Researcher: The target is a YdaS family helix-turn-helix protein from Nitrobacteraceae, possibly just one domain of it: MSTEPNRTNDQIKSAALERAKLVCGGNTGLSTALAGLAAAARPPTPQAISQWKQIPAERVLAVEEVTKISRHLLRPDLYGRPNSAAIETIFNQVEAADGV

The starting binder is a nanobody of 120 residues: QVKLQQSGGGLVQPGGSLRLSCAASESISSFIVMGWYRQAPGNQRELVATINSDGNTYYADSVKGRFTISRDNAKNTVYLQMNNLEPGDTAVYYCNLLRLRGRYYISSYWGQGTQVTVSS

Predicted structure:
Amino acid sequence: MSTEPNRTNDQIKSAALERAKLVCGGNTGLSTALAGLAAAARPPTPQAISQWKQIPAERVLAVEEVTKISRHLLRPDLYGRPNSAAIETIFNQVEAADGV
Amino acid sequence: QVKLQQSGGGLVQPGGSLRLSCAASESISSFIVMGWYRQAPGNQRELVATINSDGNTYYADSVKGRFTISRDNAKNTVYLQMNNLEPGDTAVYYCNLLRLRGRYYISSYWGQGTQVTVSS
């Protein structure tokens, strides 16, 4: 269980994006969750989300709110990295879902 | 609304240095993330460096150890010090400032761009 490779910021933000989609039920679910925020800017379409390689800077705080995934995991290149336990948790969560 | 005025680019020989400036029309203490991006012809715009409101910084691997981002709140200016420049650093550089608007909404503001050319 303790796999501690040097996780890069690119790997972390990619895993956090995948987890955000999983938490919400895919690209459509994430789009719907973001649309549910009061006074939110126009939510991204499921098509736009499918093209994301990383959470756009403008969306990070909204995605954090609807998924409860920390901004530090979503974009460590913008907000700084979280502790190593949080990093391994996100990778374990993504790995647990890959069998579906 | 928020206007970002860039300066400090130009032509430099390999190994040389430049400092880019990005002056904001409002207090930069109101921005949660400040950063620099660059775009070379034929390439996507890429993140170069960021500094957040807590003072934490991030650098792209290609510039780490050579570039330094900093800010001067009194002058409402964000800087990128670029040392030991290489031909691969040739690009248009853009400053980008992010401001929290409401609880979950972020506005993004861009400077006009400044050309940096490292001649071989």

How does it sit on the target?

Modeller: All the structures and binding changes here are computed predictions, and none is a measurement. Numbering runs sequentially along each chain, with no antibody scheme.

The binder's CDR3 lies against a helical stretch of the target. Leu98 touches target Ala57, Ile106 meets Glu58 and Leu61, and Ser108 hydrogen-bonds to Glu58. Binder Tyr104 rests on target Leu37, Ala62 and Glu65, and Tyr105 on the loop residue Ala41.

At a second patch, Ile32 and Val33 of CDR1 contact target Tyr79, with Val33 also reaching Leu78. In CDR2, Thr50 and Asn52 hydrogen-bond to the target backbone at Asp77 and Tyr79 respectively. Binder Tyr58 and framework Leu47 both lean on Asp77.

Researcher: Taking that as the parent sequence, what does p.Leu98His/p.Arg103Val do in CDR3?

Modeller: It is predicted to be strongly deleterious, and the variant has no reliable placement on the target. In the parent, Leu98 makes a nonpolar contact with target Ala57, while Arg103 has no consistent partner. A polar histidine may suit the alanine's methyl group poorly, or valine may disturb the loop, but the two effects cannot be separated.

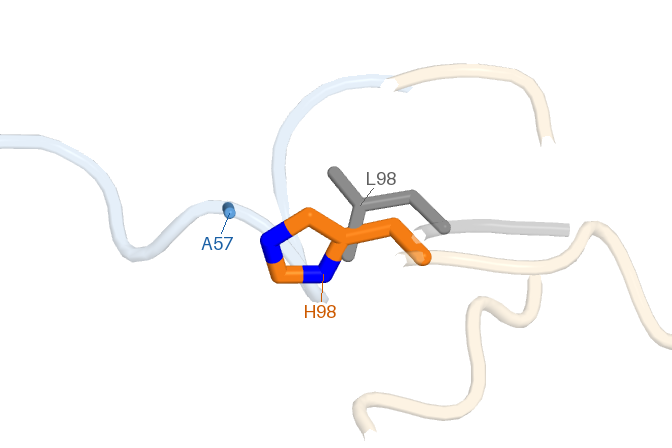
The p.Leu98His edit beside target Ala57, with the old side chain in gray, the new one in orange and the target in blue. In every panel, a dashed line is a polar contact in that particular model; a bond that most other predictions lack is treated as absent in the text.

Researcher: What about p.Leu100Phe, in the same loop?

Modeller: That is predicted to impair binding severely. Leu100 only grazes target Leu61, and with phenylalanine the complex becomes uncertain. So light a contact does not explain the loss, though leucine's particular shape may help organize CDR3.

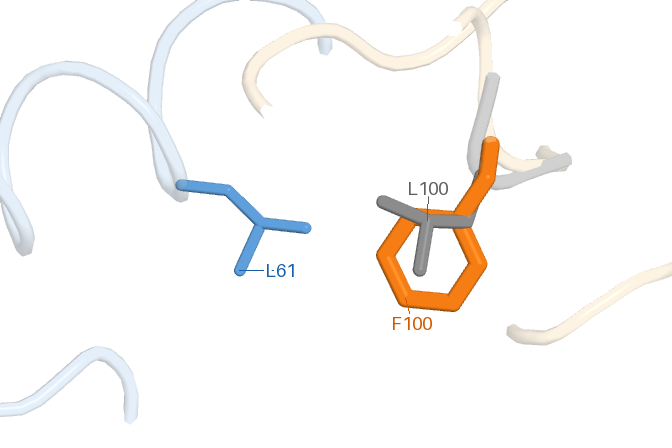
The p.Leu100Phe edit with target Leu61.

Researcher: How does p.Ile106Trp fare?

Modeller: A strongly deleterious effect is predicted. Ile106 sits against Glu58 and Leu61 on the target helix, whereas the tryptophan variant finds no convincing binding position. A large, rigid indole is probably hard to fit where a compact aliphatic side chain lies.

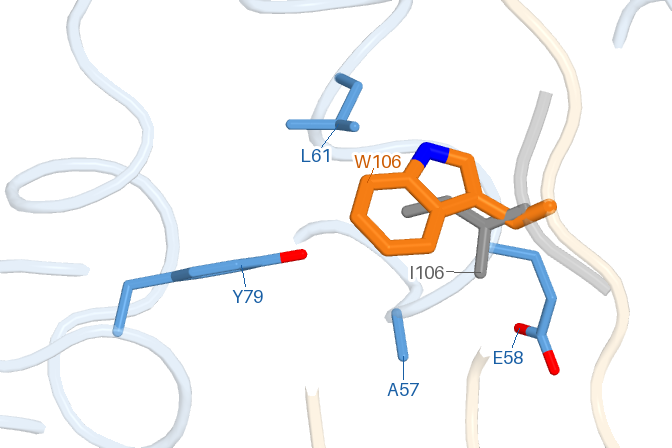
The p.Ile106Trp variant overlaid on the parent's pose, with target Ala57, Glu58, Leu61 and Tyr79.

Researcher: And p.Ser108Val, further along CDR3?

Modeller: It is predicted to impair binding. Ser108 touches target Glu58 and hydrogen-bonds to it. Valine has no hydroxyl for that bond and branches close to the backbone. Either difference could matter, but the variant's placement is too uncertain to tell.

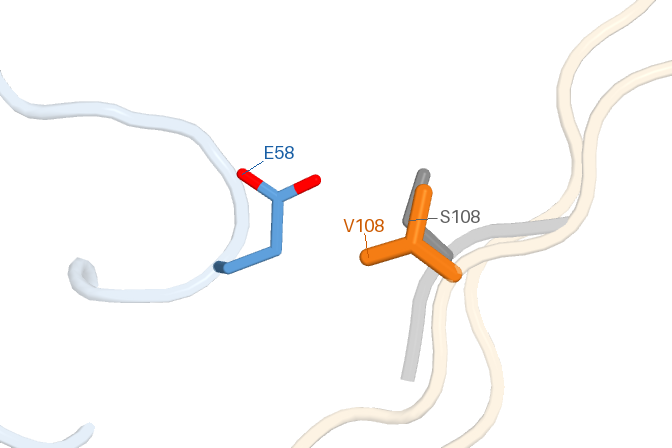
The p.Ser108Val variant overlaid on the parent's pose, with target Glu58.

Researcher: What happens with p.Tyr105Ser?

Modeller: This edit is predicted to be neutral, so the parent sequence stays. Tyrosine rests on target Ala41, while the much smaller serine just brushes Ala39 and Ala40. Binder Ile106 also loses its contact with target Glu58. The ring's contact with the alanine-rich loop therefore seems dispensable in this setting.

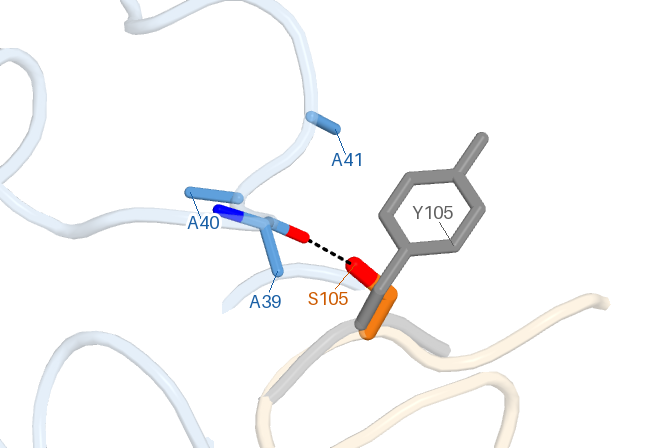
The p.Tyr105Ser edit with target Ala39, Ala40 and Ala41.

Researcher: What of p.Ile32Leu/p.Ile106Leu, in CDR1 and CDR3?

Modeller: The pair is predicted to be beneficial and becomes the parent sequence. Leu32 touches target Tyr79 just as isoleucine does. Leu106 keeps the contacts with target Glu58 and Leu61 and adds a backbone-to-backbone hydrogen bond with Glu58.

Leucine is as hydrophobic as isoleucine but branches one carbon further out, which may let the main chain settle closer to the helix. The visible change is at 106, although neither edit can take the credit alone.

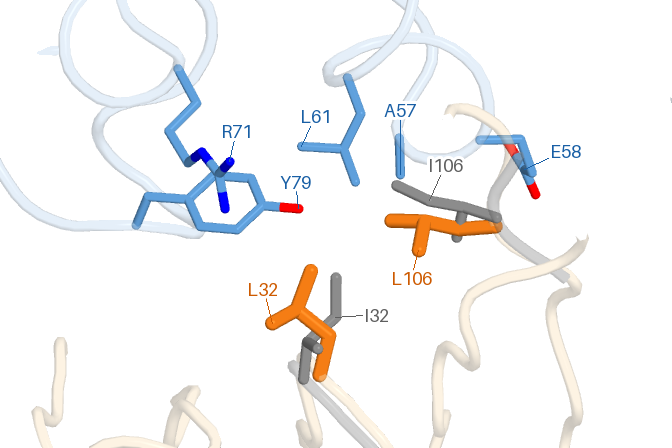
The p.Ile32Leu/p.Ile106Leu edits with target Ala57, Glu58, Leu61, Arg71 and Tyr79.

Researcher: On that new parent, how does p.Tyr105Val/p.Leu106Asp do?

Modeller: It is predicted to impair binding greatly. No dependable complex emerges to replace the one where Tyr105 meets target Ala41 and Leu106 meets Glu58 and Leu61. Aspartate would put a negative charge beside both a glutamate and a hydrophobic leucine. That is a plausible cause, though the valine may contribute too.

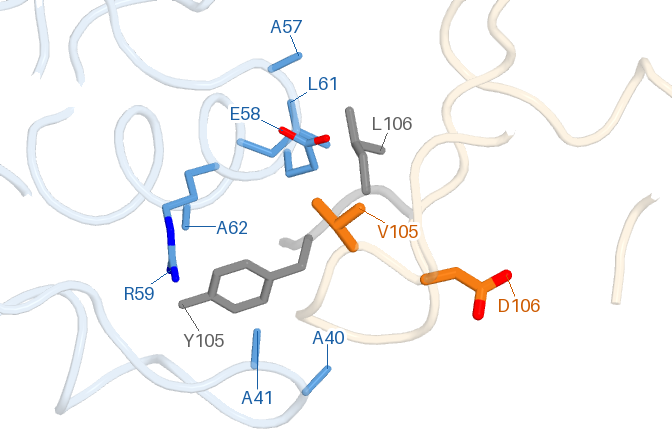
The p.Tyr105Val/p.Leu106Asp variant overlaid on the parent's pose, with target residues including Ala41, Glu58 and Leu61.

Researcher: What does p.Leu100Ile give?

Modeller: It is predicted to be highly deleterious. Isoleucine actually makes fuller contact with target Leu61 than leucine does, so the contacts do not account for the result. Since phenylalanine also fares badly here, hydrophobicity alone seems insufficient, and the loop may depend on leucine's shape.

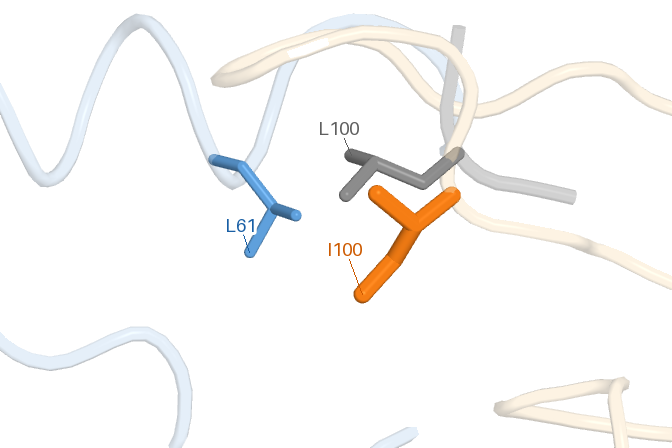
The p.Leu100Ile edit with target Leu61.

Researcher: How about p.Ser108Asn?

Modeller: Asparagine is predicted to impair binding. In the current parent, Ser108 touches target Glu58 without a hydrogen bond, and Asn108 replaces that contact with one. A hydrogen bond need not be a net gain, because both partners give up water to form it, and that may be the case here.

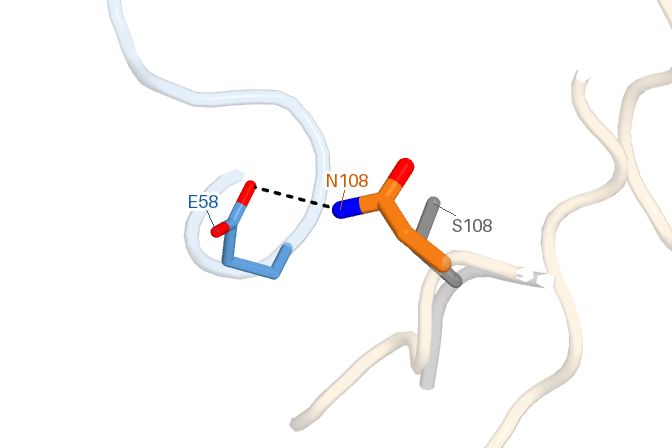
The p.Ser108Asn edit with target Glu58.

Researcher: And p.Tyr104Arg?

Modeller: The prediction is strongly deleterious. Tyr104 spreads across target Leu37, Leu61, Ala62 and Glu65, and its backbone hydrogen-bonds to that of Ala62. With arginine, the binder has no well-defined position. Although it could in principle pair with Glu65, a flexible charged chain probably covers this largely nonpolar surface less well than an aromatic ring.

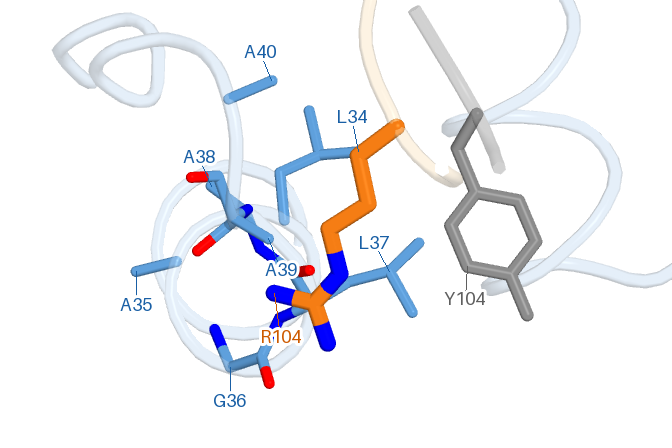
The p.Tyr104Arg variant overlaid on the parent's pose, with target residues Leu34 through Ala40.

Researcher: What is the effect of p.Tyr105His?

Modeller: It is predicted to be deleterious. Histidine keeps tyrosine's contact with target Ala41, and also touches Glu58 and hydrogen-bonds to its backbone. Those additions do not explain a loss. With serine predicted to be neutral here on the earlier parent, a simple need for tyrosine's bulk does not explain it either.

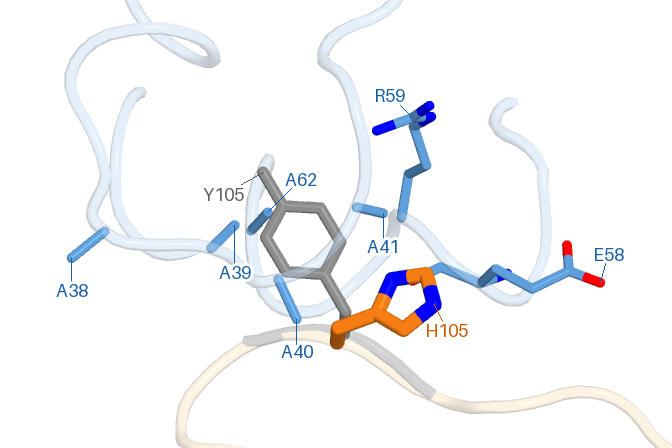
The p.Tyr105His edit with target residues including Ala41, Glu58, Arg59 and Ala62.

Researcher: What about the combination p.Tyr104Arg/p.Leu106His?

Modeller: Together they are predicted to impair binding severely, and the placement is unreliable. Both original side chains lie on target Leu61, and their backbones bond to target Ala62 and Glu58 respectively. Polar replacements would remove much of that hydrophobic cover. Arginine alone already brings a large predicted loss, so this says little about histidine.

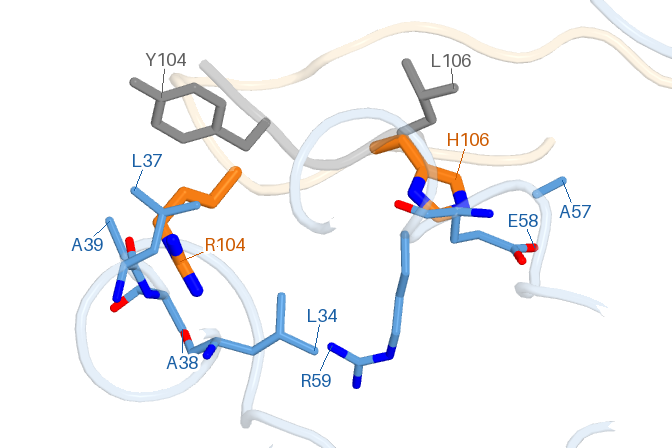
The p.Tyr104Arg/p.Leu106His variant overlaid on the parent's pose, with target residues including Leu37, Ala57, Glu58 and Arg59.

Researcher: Over in CDR2, what does p.Asn52Val do?

Modeller: It is predicted to improve binding and is carried into the parent sequence. By this stage Asn52 only skims target Leu78 and Tyr79, without its original hydrogen bond. Valine itself just brushes Leu78, but binder Leu47 and Thr50 both gain contact with that residue. The benefit may be indirect, with removal of an underused polar group letting this face settle onto the target's leucine.

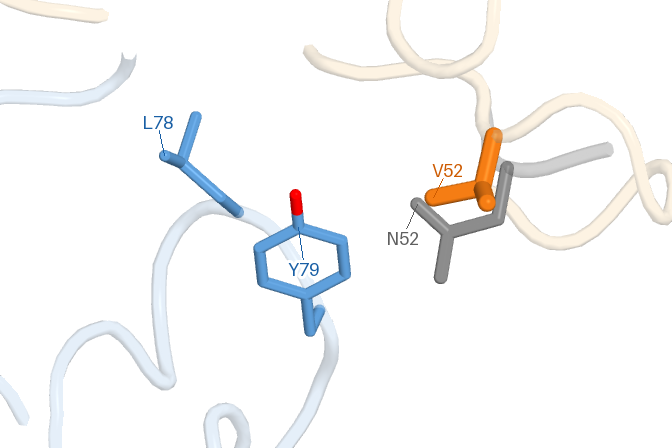
The p.Asn52Val edit with target Leu78 and Tyr79.

Researcher: With valine in place, how does p.Ser108Pro fare?

Modeller: Proline is predicted to be beneficial, and this variant becomes the parent sequence. Ser108, which in the preceding parent hydrogen-bonds to target Glu58, gives way to a ring that simply rests against it. Binder Leu98 also loses its contact with target Ala57.

Lost contacts cannot explain the gain. Proline restricts the backbone and may hold CDR3 in a suitable shape, which neither valine nor asparagine would do in the same way.

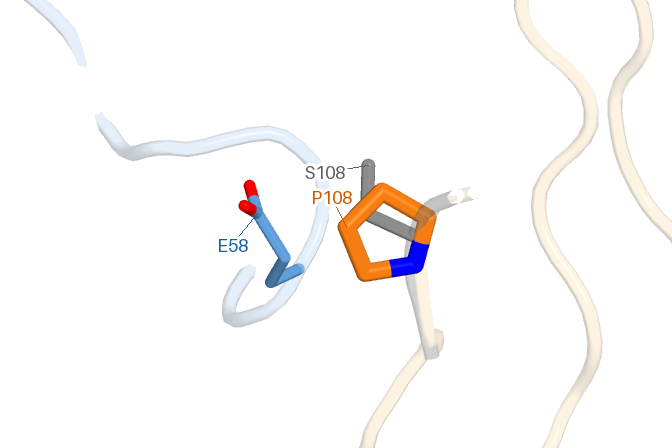
The p.Ser108Pro edit with target Glu58.

Researcher: What if the original residue returns, with p.Leu106Ile?

Modeller: The reversal is predicted to be strongly deleterious. Isoleucine touches target Ala57 as well as Glu58 and Leu61, but the backbone hydrogen bond to Glu58 disappears. Binder Pro108 leaves Glu58, and binder Leu47 and Tyr58 come away from target Leu78.

This isolates the value of Leu106 in the current parent. Branching next to the backbone may shift the binder enough to disturb both patches.

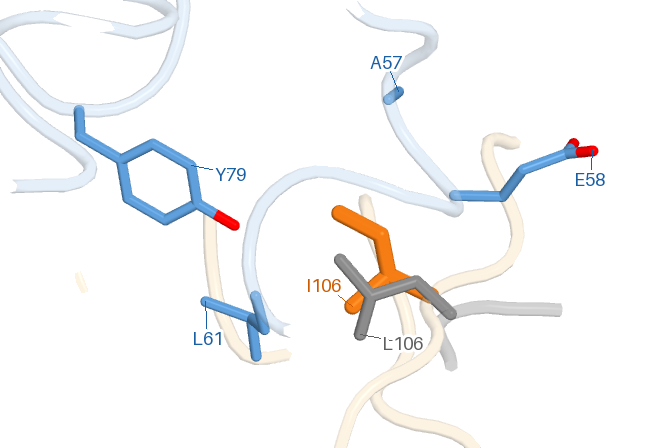
The p.Leu106Ile edit with target Ala57, Glu58, Leu61 and Tyr79.

Researcher: And p.Tyr58Trp/p.Pro108Asn, in CDR2 and CDR3?

Modeller: That pair is predicted to impair binding heavily. Binder Tyr58 lies along target Leu78, Tyr79 and Gly80 and hydrogen-bonds to the Tyr79 backbone, whereas tryptophan retains only the Gly80 contact. Asn108 touches and hydrogen-bonds to target Glu58, while binder Tyr105 loses contact with target Arg59. A poorly fitting indole and the loss of proline's rigidity could both contribute, and their shares are unknown.

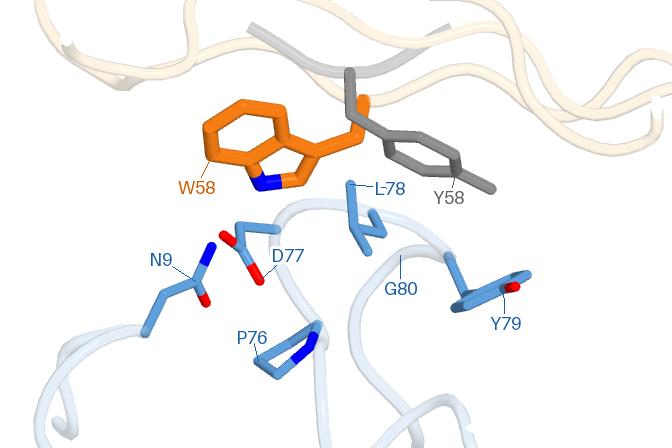
The p.Tyr58Trp/p.Pro108Asn variant at binder position 58, with target Asn9 and Pro76 through Gly80.

Researcher: Which design comes out best overall?

Modeller: The one carrying p.Ile32Leu/p.Asn52Val/p.Ile106Leu/p.Ser108Pro. It is predicted to bind far better than the starting design, and its interface is modelled with confidence.

Its sequence is: QVKLQQSGGGLVQPGGSLRLSCAASESISSFLVMGWYRQAPGNQRELVATIVSDGNTYYADSVKGRFTISRDNAKNTVYLQMNNLEPGDTAVYYCNLLRLRGRYYLSPYWGQGTQVTVSS

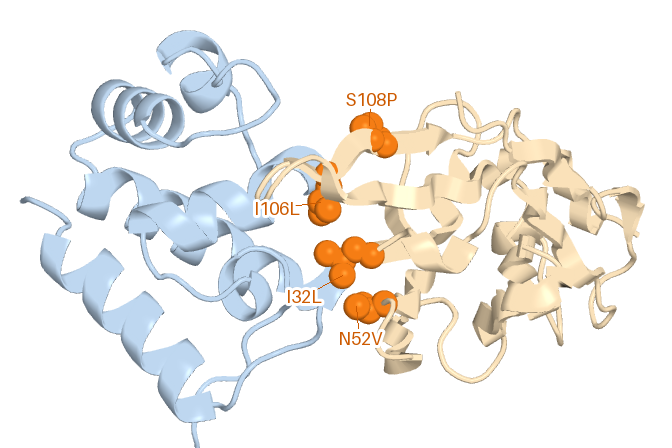
The whole final complex, with the target in pale blue, the binder in pale orange and the side chains that differ from the start as orange spheres.

Researcher: So what does this target want from a binder?

Modeller: The predictions favor close, largely nonpolar contact at two patches, supported by hydrogen bonds to the target backbone. On the target helix bearing Glu58, Leu61 and Ala62, they favor the binder's aromatic Tyr104 and aliphatic Leu106, each with a backbone hydrogen bond, and rigid Pro108 beside them. Binder Leu100 is best kept despite its faint contact, while position 105 can accept serine as well as tyrosine, at least in the starting design.

Around target Leu78 and Tyr79, the favored design uses Val33, Leu47, Thr50 and Tyr58, whose tyrosine may be worth keeping for its hydrogen bond. A small hydrophobic valine is preferred to asparagine at binder position 52.

The predictions disfavor arginine at 104, tryptophan or isoleucine at 106, phenylalanine or isoleucine at 100, histidine at 105, and valine or asparagine at 108. Polar residues at 106 also look unpromising, though they appear only alongside other edits. An extra hydrogen bond to target Glu58 is not enough to justify an edit, since the variants gaining one at 105 or 108 are predicted to bind less well.